Engineer: The target is a carrier domain-containing protein from Rhodobacterales: MSFHFDTIRTDVAQALFMAPDDIGMEDNLGDLGLDSMRIMTLVLGWQDKGLTANFLSFAEDQTLAAWKAAFDAQQTNDA

The starting nanobody, numbered sequentially along its chain, is: QVQLQQSGGGLVQAGGSLRLSCAASGRTDAILRMGWFRQAPGKEREFVGGIALITGKTTYADSVRGRFTISRDDAKATVYLQMNSLKPEDTAVYYCATLLDRALVGSDGDAVIWGQGTQVTVSS

Predicted structure:
């Protein structure tokens, strides 16, 4: 797939009114203002672009580090 | 219940400067960050910069870094975009926006509120 984690980082940054490099990998995204409704909207859009992980993967641990781990895991399985 | 009033804008020659203002009213205690976006004709809206209202920490898109500065009025929920060394490619409608803390405003409203927009035109 042509969908990259950089797309996720950039979309999150724009949703938070931040430059991508200013979001720490361990920052709690909910504390920064990325509420669950906004997360759901983003995830639906990423799924349209080829993300295979479901919304639950993004709802439980709301850090870029956790989201990158979930993203990398789906690529490793190549299912 | 947050309302935004933008002011500033207009026509300026390349190399010139302009300052935009964005004043928030209403439930301003719910504002986490304020940001500036712009949209040129025929292009997608793009992020320009933002500021966390409590800390004053700013962040900028690469295209404006070093030329644009965001500041805030410590007494009010008002932010400014100082635009220096303006180029014709900076020509766009500029929008301010707020990101609200949904824990404070509840689930029945939008977390993002947009200003009305203001035209900036940079002539060569």
């Amino acid at each position: 797939m042509s969908f990259h984690f950089d797309t996720i980082r950039t979309d999150v940054a724009q949703a938070l009114f931040m430059a991508p490099d200013d979001i720490g990998m361990e920052d709690n995204l909910g504390d920064l203002g990325l509420d669950s409704m906004r997360i759901m909207t983003l995830v639906l859009g990423w799924q349209d672009k080829g993300l295979t992980a479901n919304f639950l993967s993004f709802a439980e641990d709301q850090t870029l580090a956790a989201w990158k781990a979930a993203f990398d895991a789906q690529q490793t399985n190549d299912a | 219940q947050v309302q935004l009033q933008q002011s500033g804008g207009g026509l300026v020659q390349a190399g010139g400067s302009l300052r935009l203002s964005c004043a928030a009213s209403g439930r301003t205690d719910a504002i986490l960050r304020m940001g500036w976006f712009r949209q040129a004709p025929g292009k997608e809206r793009e992020f320009v910069g933002g500021i966390a209202l409590i800390t004053g920490k700013t962040t900028y898109a690469d295209s404006v870094r070093g030329r644009f500065t965001i500041s805030r009025d410590d007494a009010k929920a008002t932010v400014y975009l100082q635009m220096n060394s303006l180029k014709p490619e900076d020509t766009a409608v500029y929008y301010c926006a707020t990101l609200l803390d949904r824990a404070l405003v509840g689930s029945d409203g939008d977390a993002v509120i947009w200003g009305q927009g203001t035209q900036v035109t940079v002539s060569s």

Analyst: All structures and binding outcomes here are computed predictions, not measurements.

Engineer: Is Leu99Thr worth ordering over the starting design?

Analyst: No, predicted binding drops sharply. Leu99, in the binder's CDR3, rests against target Leu16 and Phe17, and with threonine no reliable pose emerges. This template may need the longer, greasier side chain there.

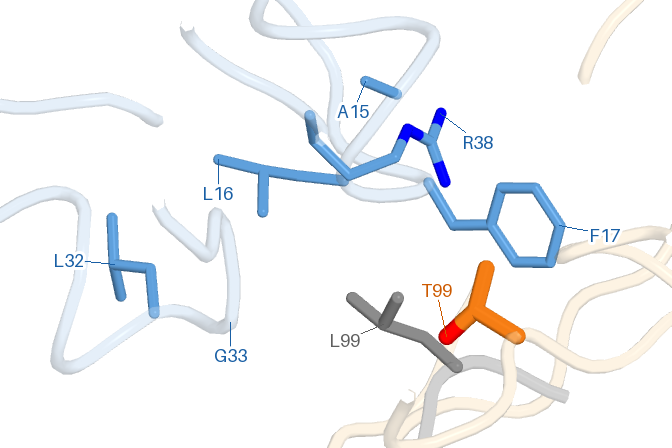
Leu99Thr (old side chain gray, new orange) is shown near target Leu16 and Phe17 (blue). Here and below, any dashes link polar atoms that lie close in one sampled model; the description keeps to bonds found in a majority of the models.

Engineer: What does Arg33Val/Ala97Lys do to the complex?

Analyst: It greatly weakens the modelled complex, leaving its arrangement uncertain. CDR1's Arg33 originally hydrogen-bonds to the backbone of target Leu16 and Leu32, while CDR3's Ala97 touches target Phe17. Losing those bonds or placing a charge beside that ring could be responsible.

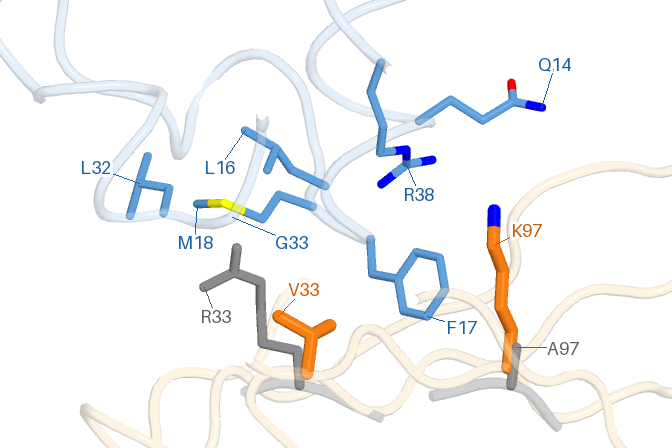
Arg33Val/Ala97Lys is overlaid on the template pose near target Leu16, Phe17 and Leu32.

Engineer: Any binding penalty from Arg33Val/Arg102Phe?

Analyst: Yes, a large predicted penalty, with no dependable pose. Besides removing Arg33's hydrogen bonds, this design gives up the salt bridge from CDR3's Arg102 to target Asp35.

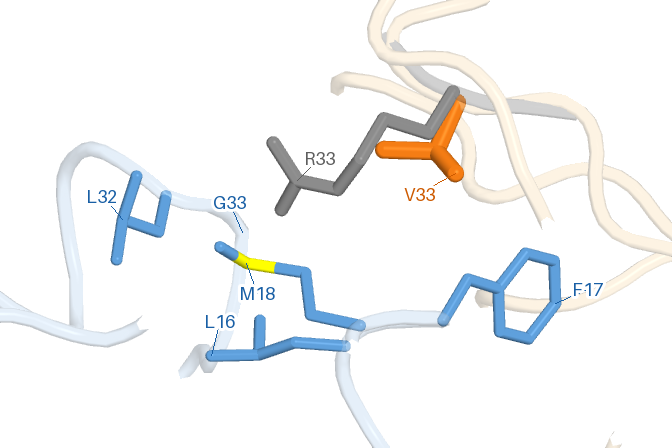
Arg33Val is overlaid on the template pose near target Leu16, Met18 and Leu32.

Engineer: Is binding diminished with Arg33Val alone?

Analyst: Yes, greatly, in the prediction. This edit suffices to unsettle the pose, so the preceding pairs say little about their other edits. Valine cannot replace arginine's side-chain hydrogen bonds, which apparently anchor this template.

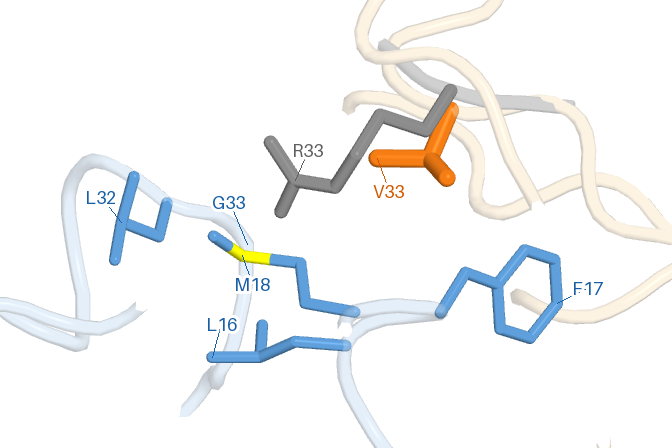
Arg33Val alone is overlaid on the template pose near target Leu16 and Leu32.

Engineer: Would Arg33Val/Leu99Thr bind better or worse than the template?

Analyst: Far worse, as modelled, and again without a credible pose. Both edits shorten side chains that reach target Leu16, and neither compensates for the other.

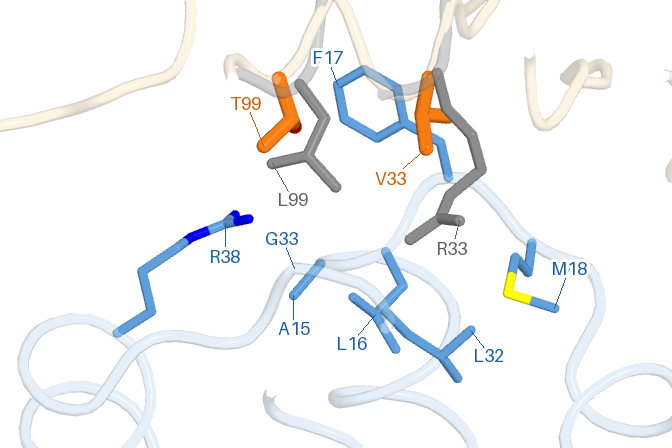
Arg33Val/Leu99Thr is overlaid on the template pose near target Leu16, Phe17 and Met18.

Engineer: How does Ile54Arg/Thr59Ser affect binding strength?

Analyst: It strengthens predicted binding and becomes the template. In CDR2, Ile54 has no stable contact, whereas Arg54 forms a salt bridge with target Asp31. Ser59 preserves threonine's packing on target Met18 and its hydrogen bonds to Asp22 and the Ala19 backbone, while also settling against Asp22.

Elsewhere, binder Leu32 meets target Gly33, Arg33 gains a bond to target Phe17's backbone, and Arg102 loses its salt bridge. The new charge pair is a plausible contributor, but neither edit is isolated.

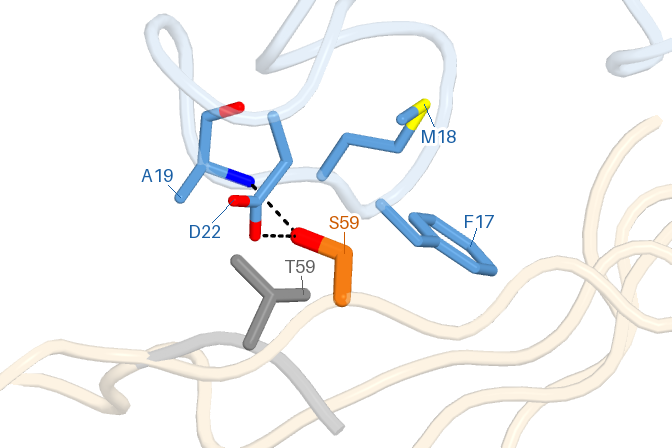
Thr59Ser is shown with target Met18, Ala19 and Asp22.

Engineer: Does Arg33Val carry a penalty on this template?

Analyst: None; it brings a predicted bonus and is carried forward. Val33 trades arginine's backbone bonds and broader packing for a nonpolar contact with target Phe17, and binder Lys57 now reaches target Met18. Perhaps the altered CDR2 holds the pose well enough to make the arginine dispensable. The same edit can have opposite effects in different backgrounds.

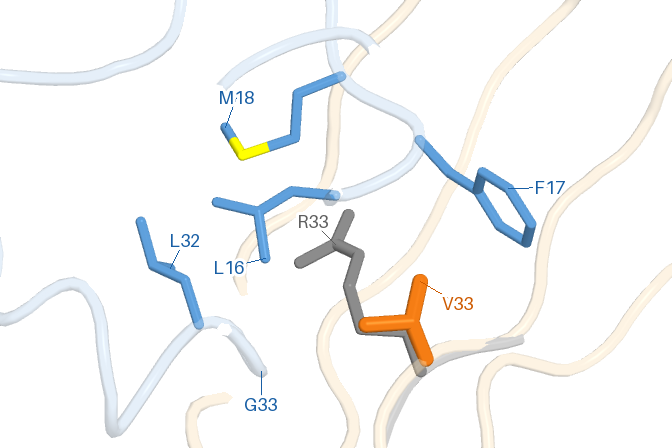
Arg33Val is shown with target Leu16, Phe17, Met18 and Leu32.

Engineer: Does Gly50Arg diminish binding?

Analyst: Yes, predicted binding falls steeply. Gly50, in CDR2, only grazes target Phe17. Arginine presses against Phe17 and Met18 and bonds to the backbone of target Leu16 and Leu32. However, binder Ala52, Thr55 and Lys57 lose their respective contacts with target Leu32, Asp31 and Met18, suggesting that the added bulk displaces CDR2.

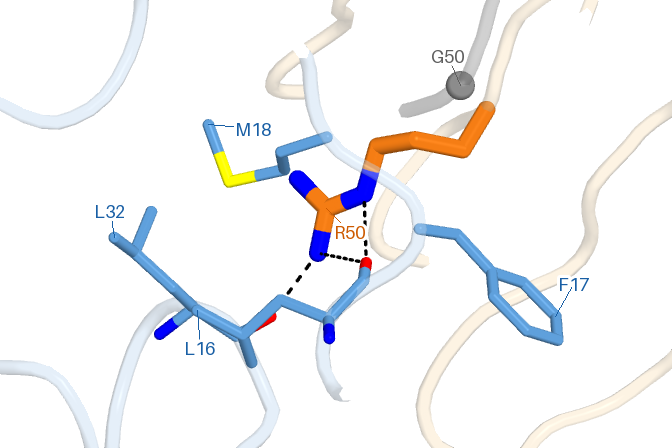
Gly50Arg is shown with target Leu16, Phe17, Met18 and Leu32.

Engineer: Should I order Ala111Pro over the template?

Analyst: No, expected binding is worse. Either residue at this CDR3 position merely brushes target Arg38, but with proline, binder Leu99 stops packing on Arg38 and Leu100 loses its backbone bond to it. Proline's rigid ring may reshape the loop.

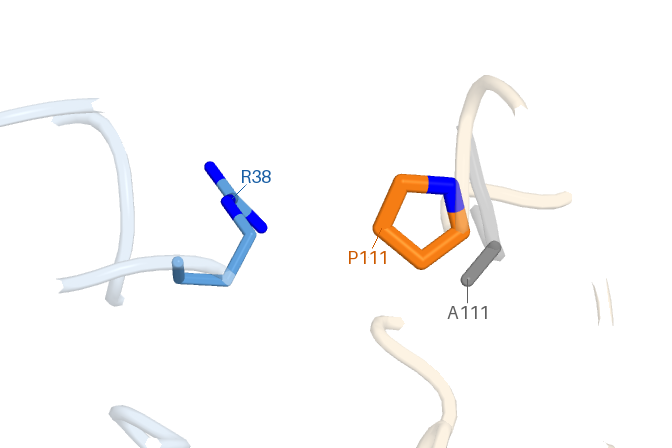
Ala111Pro is shown with target Arg38.

Engineer: What does Thr55Glu/Leu99Ile do to the complex?

Analyst: It weakens the predicted complex considerably. Glu55 keeps threonine's contact with target Asp31 and reaches target Leu32, but puts acid beside acid, and Arg54's salt bridge disappears. Binder position 99 shifts from target Arg38 to Phe17, and Leu100's bond to Arg38 goes too. Either charge repulsion or the CDR3 shift could explain it.

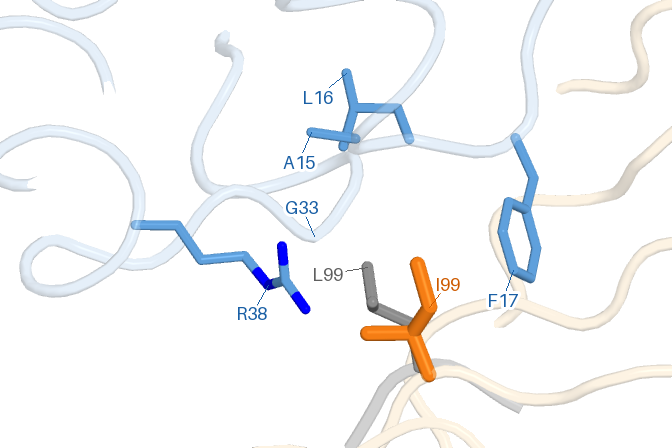
Leu99Ile is shown with target Phe17 and Arg38.

Engineer: Any penalty from Met34Val/Arg102Phe?

Analyst: None; modelled binding improves, making this the template. CDR1 position 34 hardly touches target Phe17 either way. Arg102 by now only skims target Asp35 and Arg38, whereas Phe102 lies against Met37 and bonds through its backbone to Asp35. Aromatic rings pair well with methionine, though Val34 could also contribute indirectly.

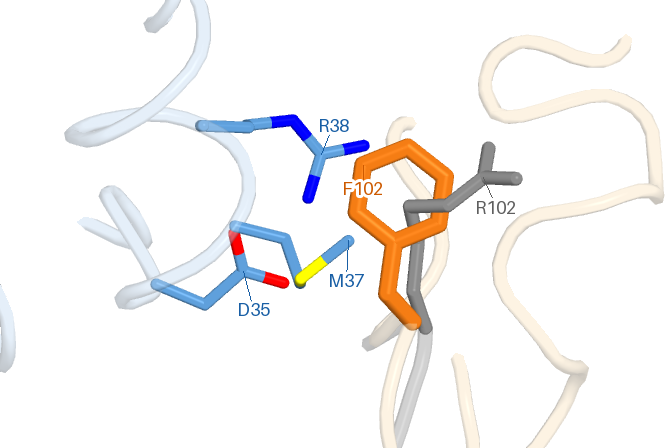
Arg102Phe is shown with target Asp35, Met37 and Arg38.

Engineer: Is binding diminished with Gly50Thr/Ala97Ile?

Analyst: Yes, heavily, by prediction. Thr50 adds packing and a hydrogen bond to target Phe17's backbone, and Ile97 contacts Phe17 as alanine does. Yet binder Val33 and Leu99 lose Phe17, and framework Phe47 loses target Ala19. The larger pair probably crowds the space Phe17 occupies.

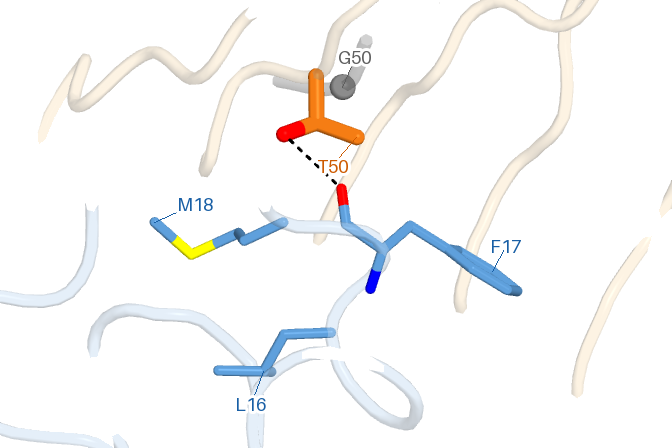
Gly50Thr is shown with target Leu16, Phe17 and Met18.

Engineer: Does Leu99Thr/Ala111Pro bind better or worse?

Analyst: Neither; predicted binding is about the same, so the template stays. Thr99 keeps target Phe17 but loses Leu16, and Pro111 gives up the backbone bond Ala111 now makes to target Arg38. Each edit hurt an earlier template, and the contacts don't explain why the pair is tolerated here.

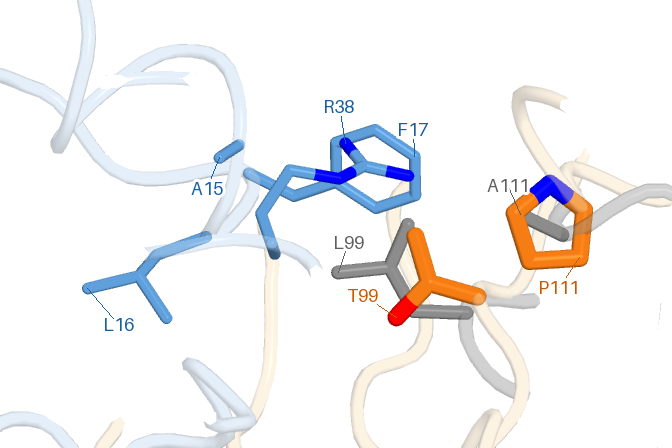
Leu99Thr/Ala111Pro is shown with target Leu16, Phe17 and Arg38.

Engineer: What happens to binding strength with Gly35Asn/Ser59Asp?

Analyst: It is predicted to weaken greatly, and the pose changes. CDR1's Gly35 sits at the fringe of target Phe17, while Asn35 meets target Met40. Asp59 abandons serine's hydrogen bonds and lands on target Met37. In the old pose, aspartate would presumably repel target Asp22, and asparagine might crowd Phe17.

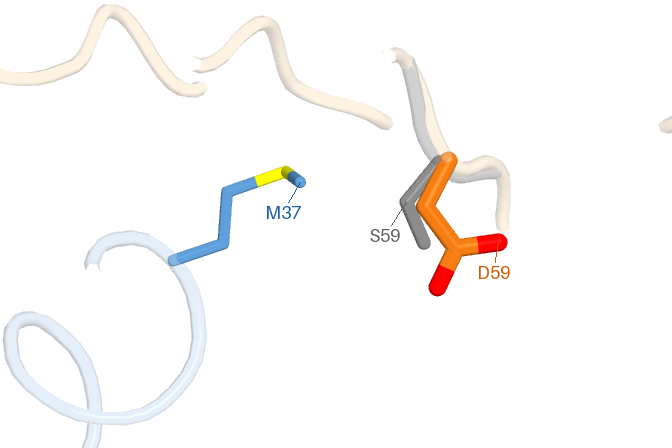
Ser59Asp is shown near target Met37, with the old binder overlaid on the new pose.

Engineer: Is there a penalty for Ala97Met/Phe102Tyr?

Analyst: Yes, a heavy predicted one, with no trustworthy pose. Methionine may overfill alanine's place beside target Phe17, or tyrosine's hydroxyl may fit poorly near target Met37. This design can't separate the two.

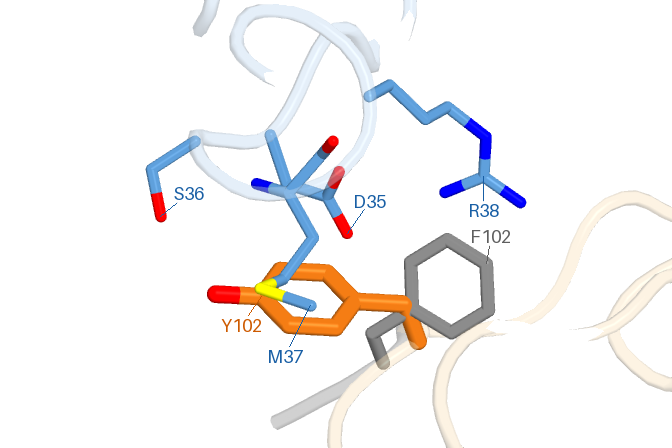
Phe102Tyr is overlaid on the template pose near target Asp35 and Met37.

Engineer: Do the reversions Val33Arg/Ser59Thr diminish binding?

Analyst: Yes, markedly, in the model. Arg33 exchanges valine's contact with target Phe17 for Leu16 and Met18, bonding to Leu16's backbone. Thr59 matches serine's contacts, and binder Phe102 gains packing on target Asp35. But binder Ala52, Thr55 and Lys57 disengage, as with Gly50Arg. Arginine may obstruct CDR2's closer fit, though threonine could share responsibility.

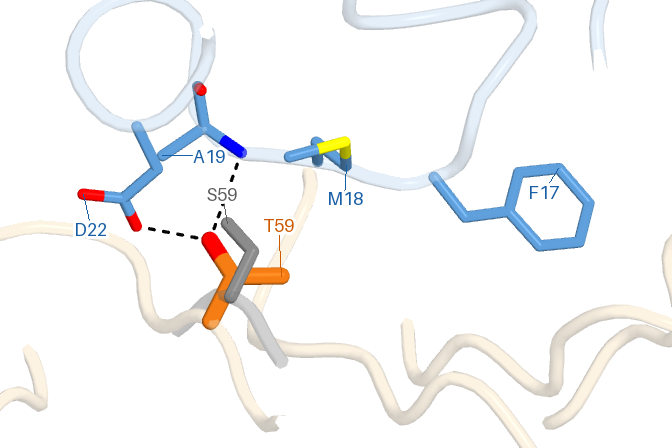
Ser59Thr is shown with target Met18, Ala19 and Asp22.

Engineer: Would you order Ser59Leu/Ala111Glu over the template?

Analyst: No, expected binding is far worse, and the pose is unresolved. Leucine lacks serine's hydroxyl for bonding to target Ala19 and Asp22. Glutamate might seem suited to nearby target Arg38, but any benefit fails to rescue the pair.

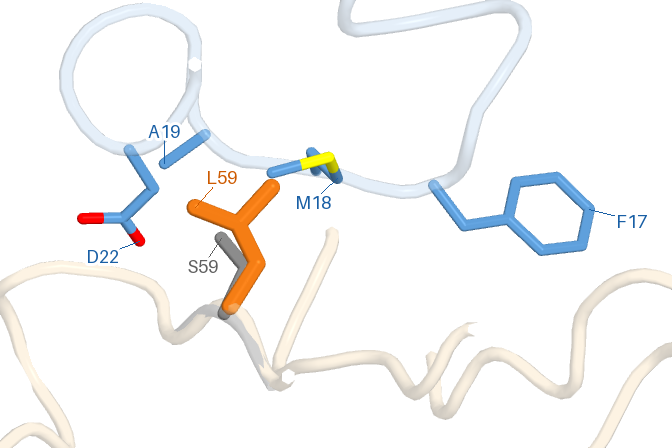
Ser59Leu is overlaid on the template pose near target Met18, Ala19 and Asp22.

Engineer: What does Gly35Tyr/Gly50Ile do to the complex?

Analyst: It severely weakens the predicted complex, and no convincing pose remains. Both binder glycines border target Phe17, so large side chains probably take the room its ring needs or disturb the nanobody's fold.

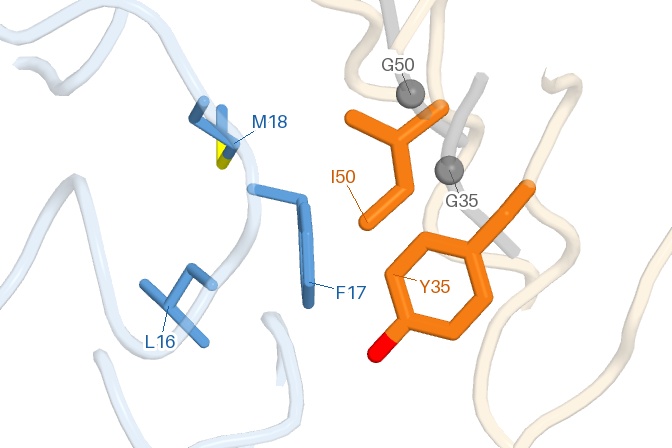
Gly35Tyr/Gly50Ile is shown with target Leu16, Phe17 and Met18.

Engineer: Which design is best overall?

Analyst: The one carrying Arg33Val/Met34Val/Ile54Arg/Thr59Ser/Arg102Phe. Its predicted binding is far better than the starting design's, with moderate confidence in the interface. Its sequence is: QVQLQQSGGGLVQAGGSLRLSCAASGRTDAILVVGWFRQAPGKEREFVGGIALRTGKTSYADSVRGRFTISRDDAKATVYLQMNSLKPEDTAVYYCATLLDFALVGSDGDAVIWGQGTQVTVSS

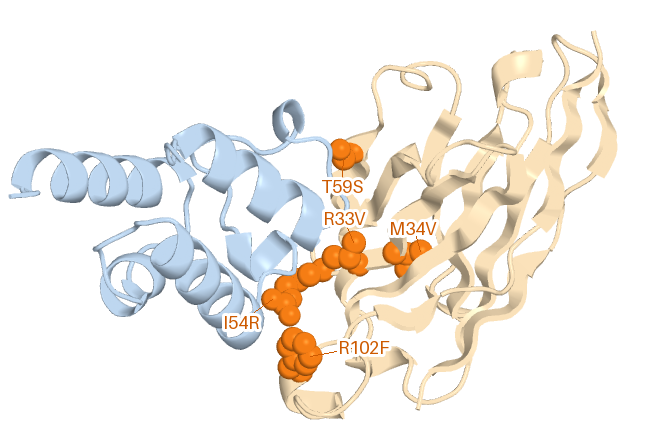
The final complex is shown with the target pale blue, the binder pale orange and changed side chains as orange spheres.

Engineer: What does this target want from a binder?

Analyst: The predictions favor a nonpolar cradle for target Phe17, built from binder Val33, Phe37, Phe47, Ala97 and Leu99, with glycines at 35 and 50 leaving room.

Around it, they favor a small hydroxyl side chain at binder 59 for target Ala19 and Asp22, and positive charges facing the target's acids: Arg54 near Asp31, Lys57 near Asp27 and framework Arg65 near Asp22. In CDR3, they favor Phe102 against target Met37, with the Leu100 and Ala111 backbones bonding to target Arg38.

They argue against enlarging binder positions 35, 50 and 97 or placing acids at 55 and 59, although most of that evidence comes from paired edits. Valine at binder 33 is favored only once Ile54Arg/Thr59Ser is in place.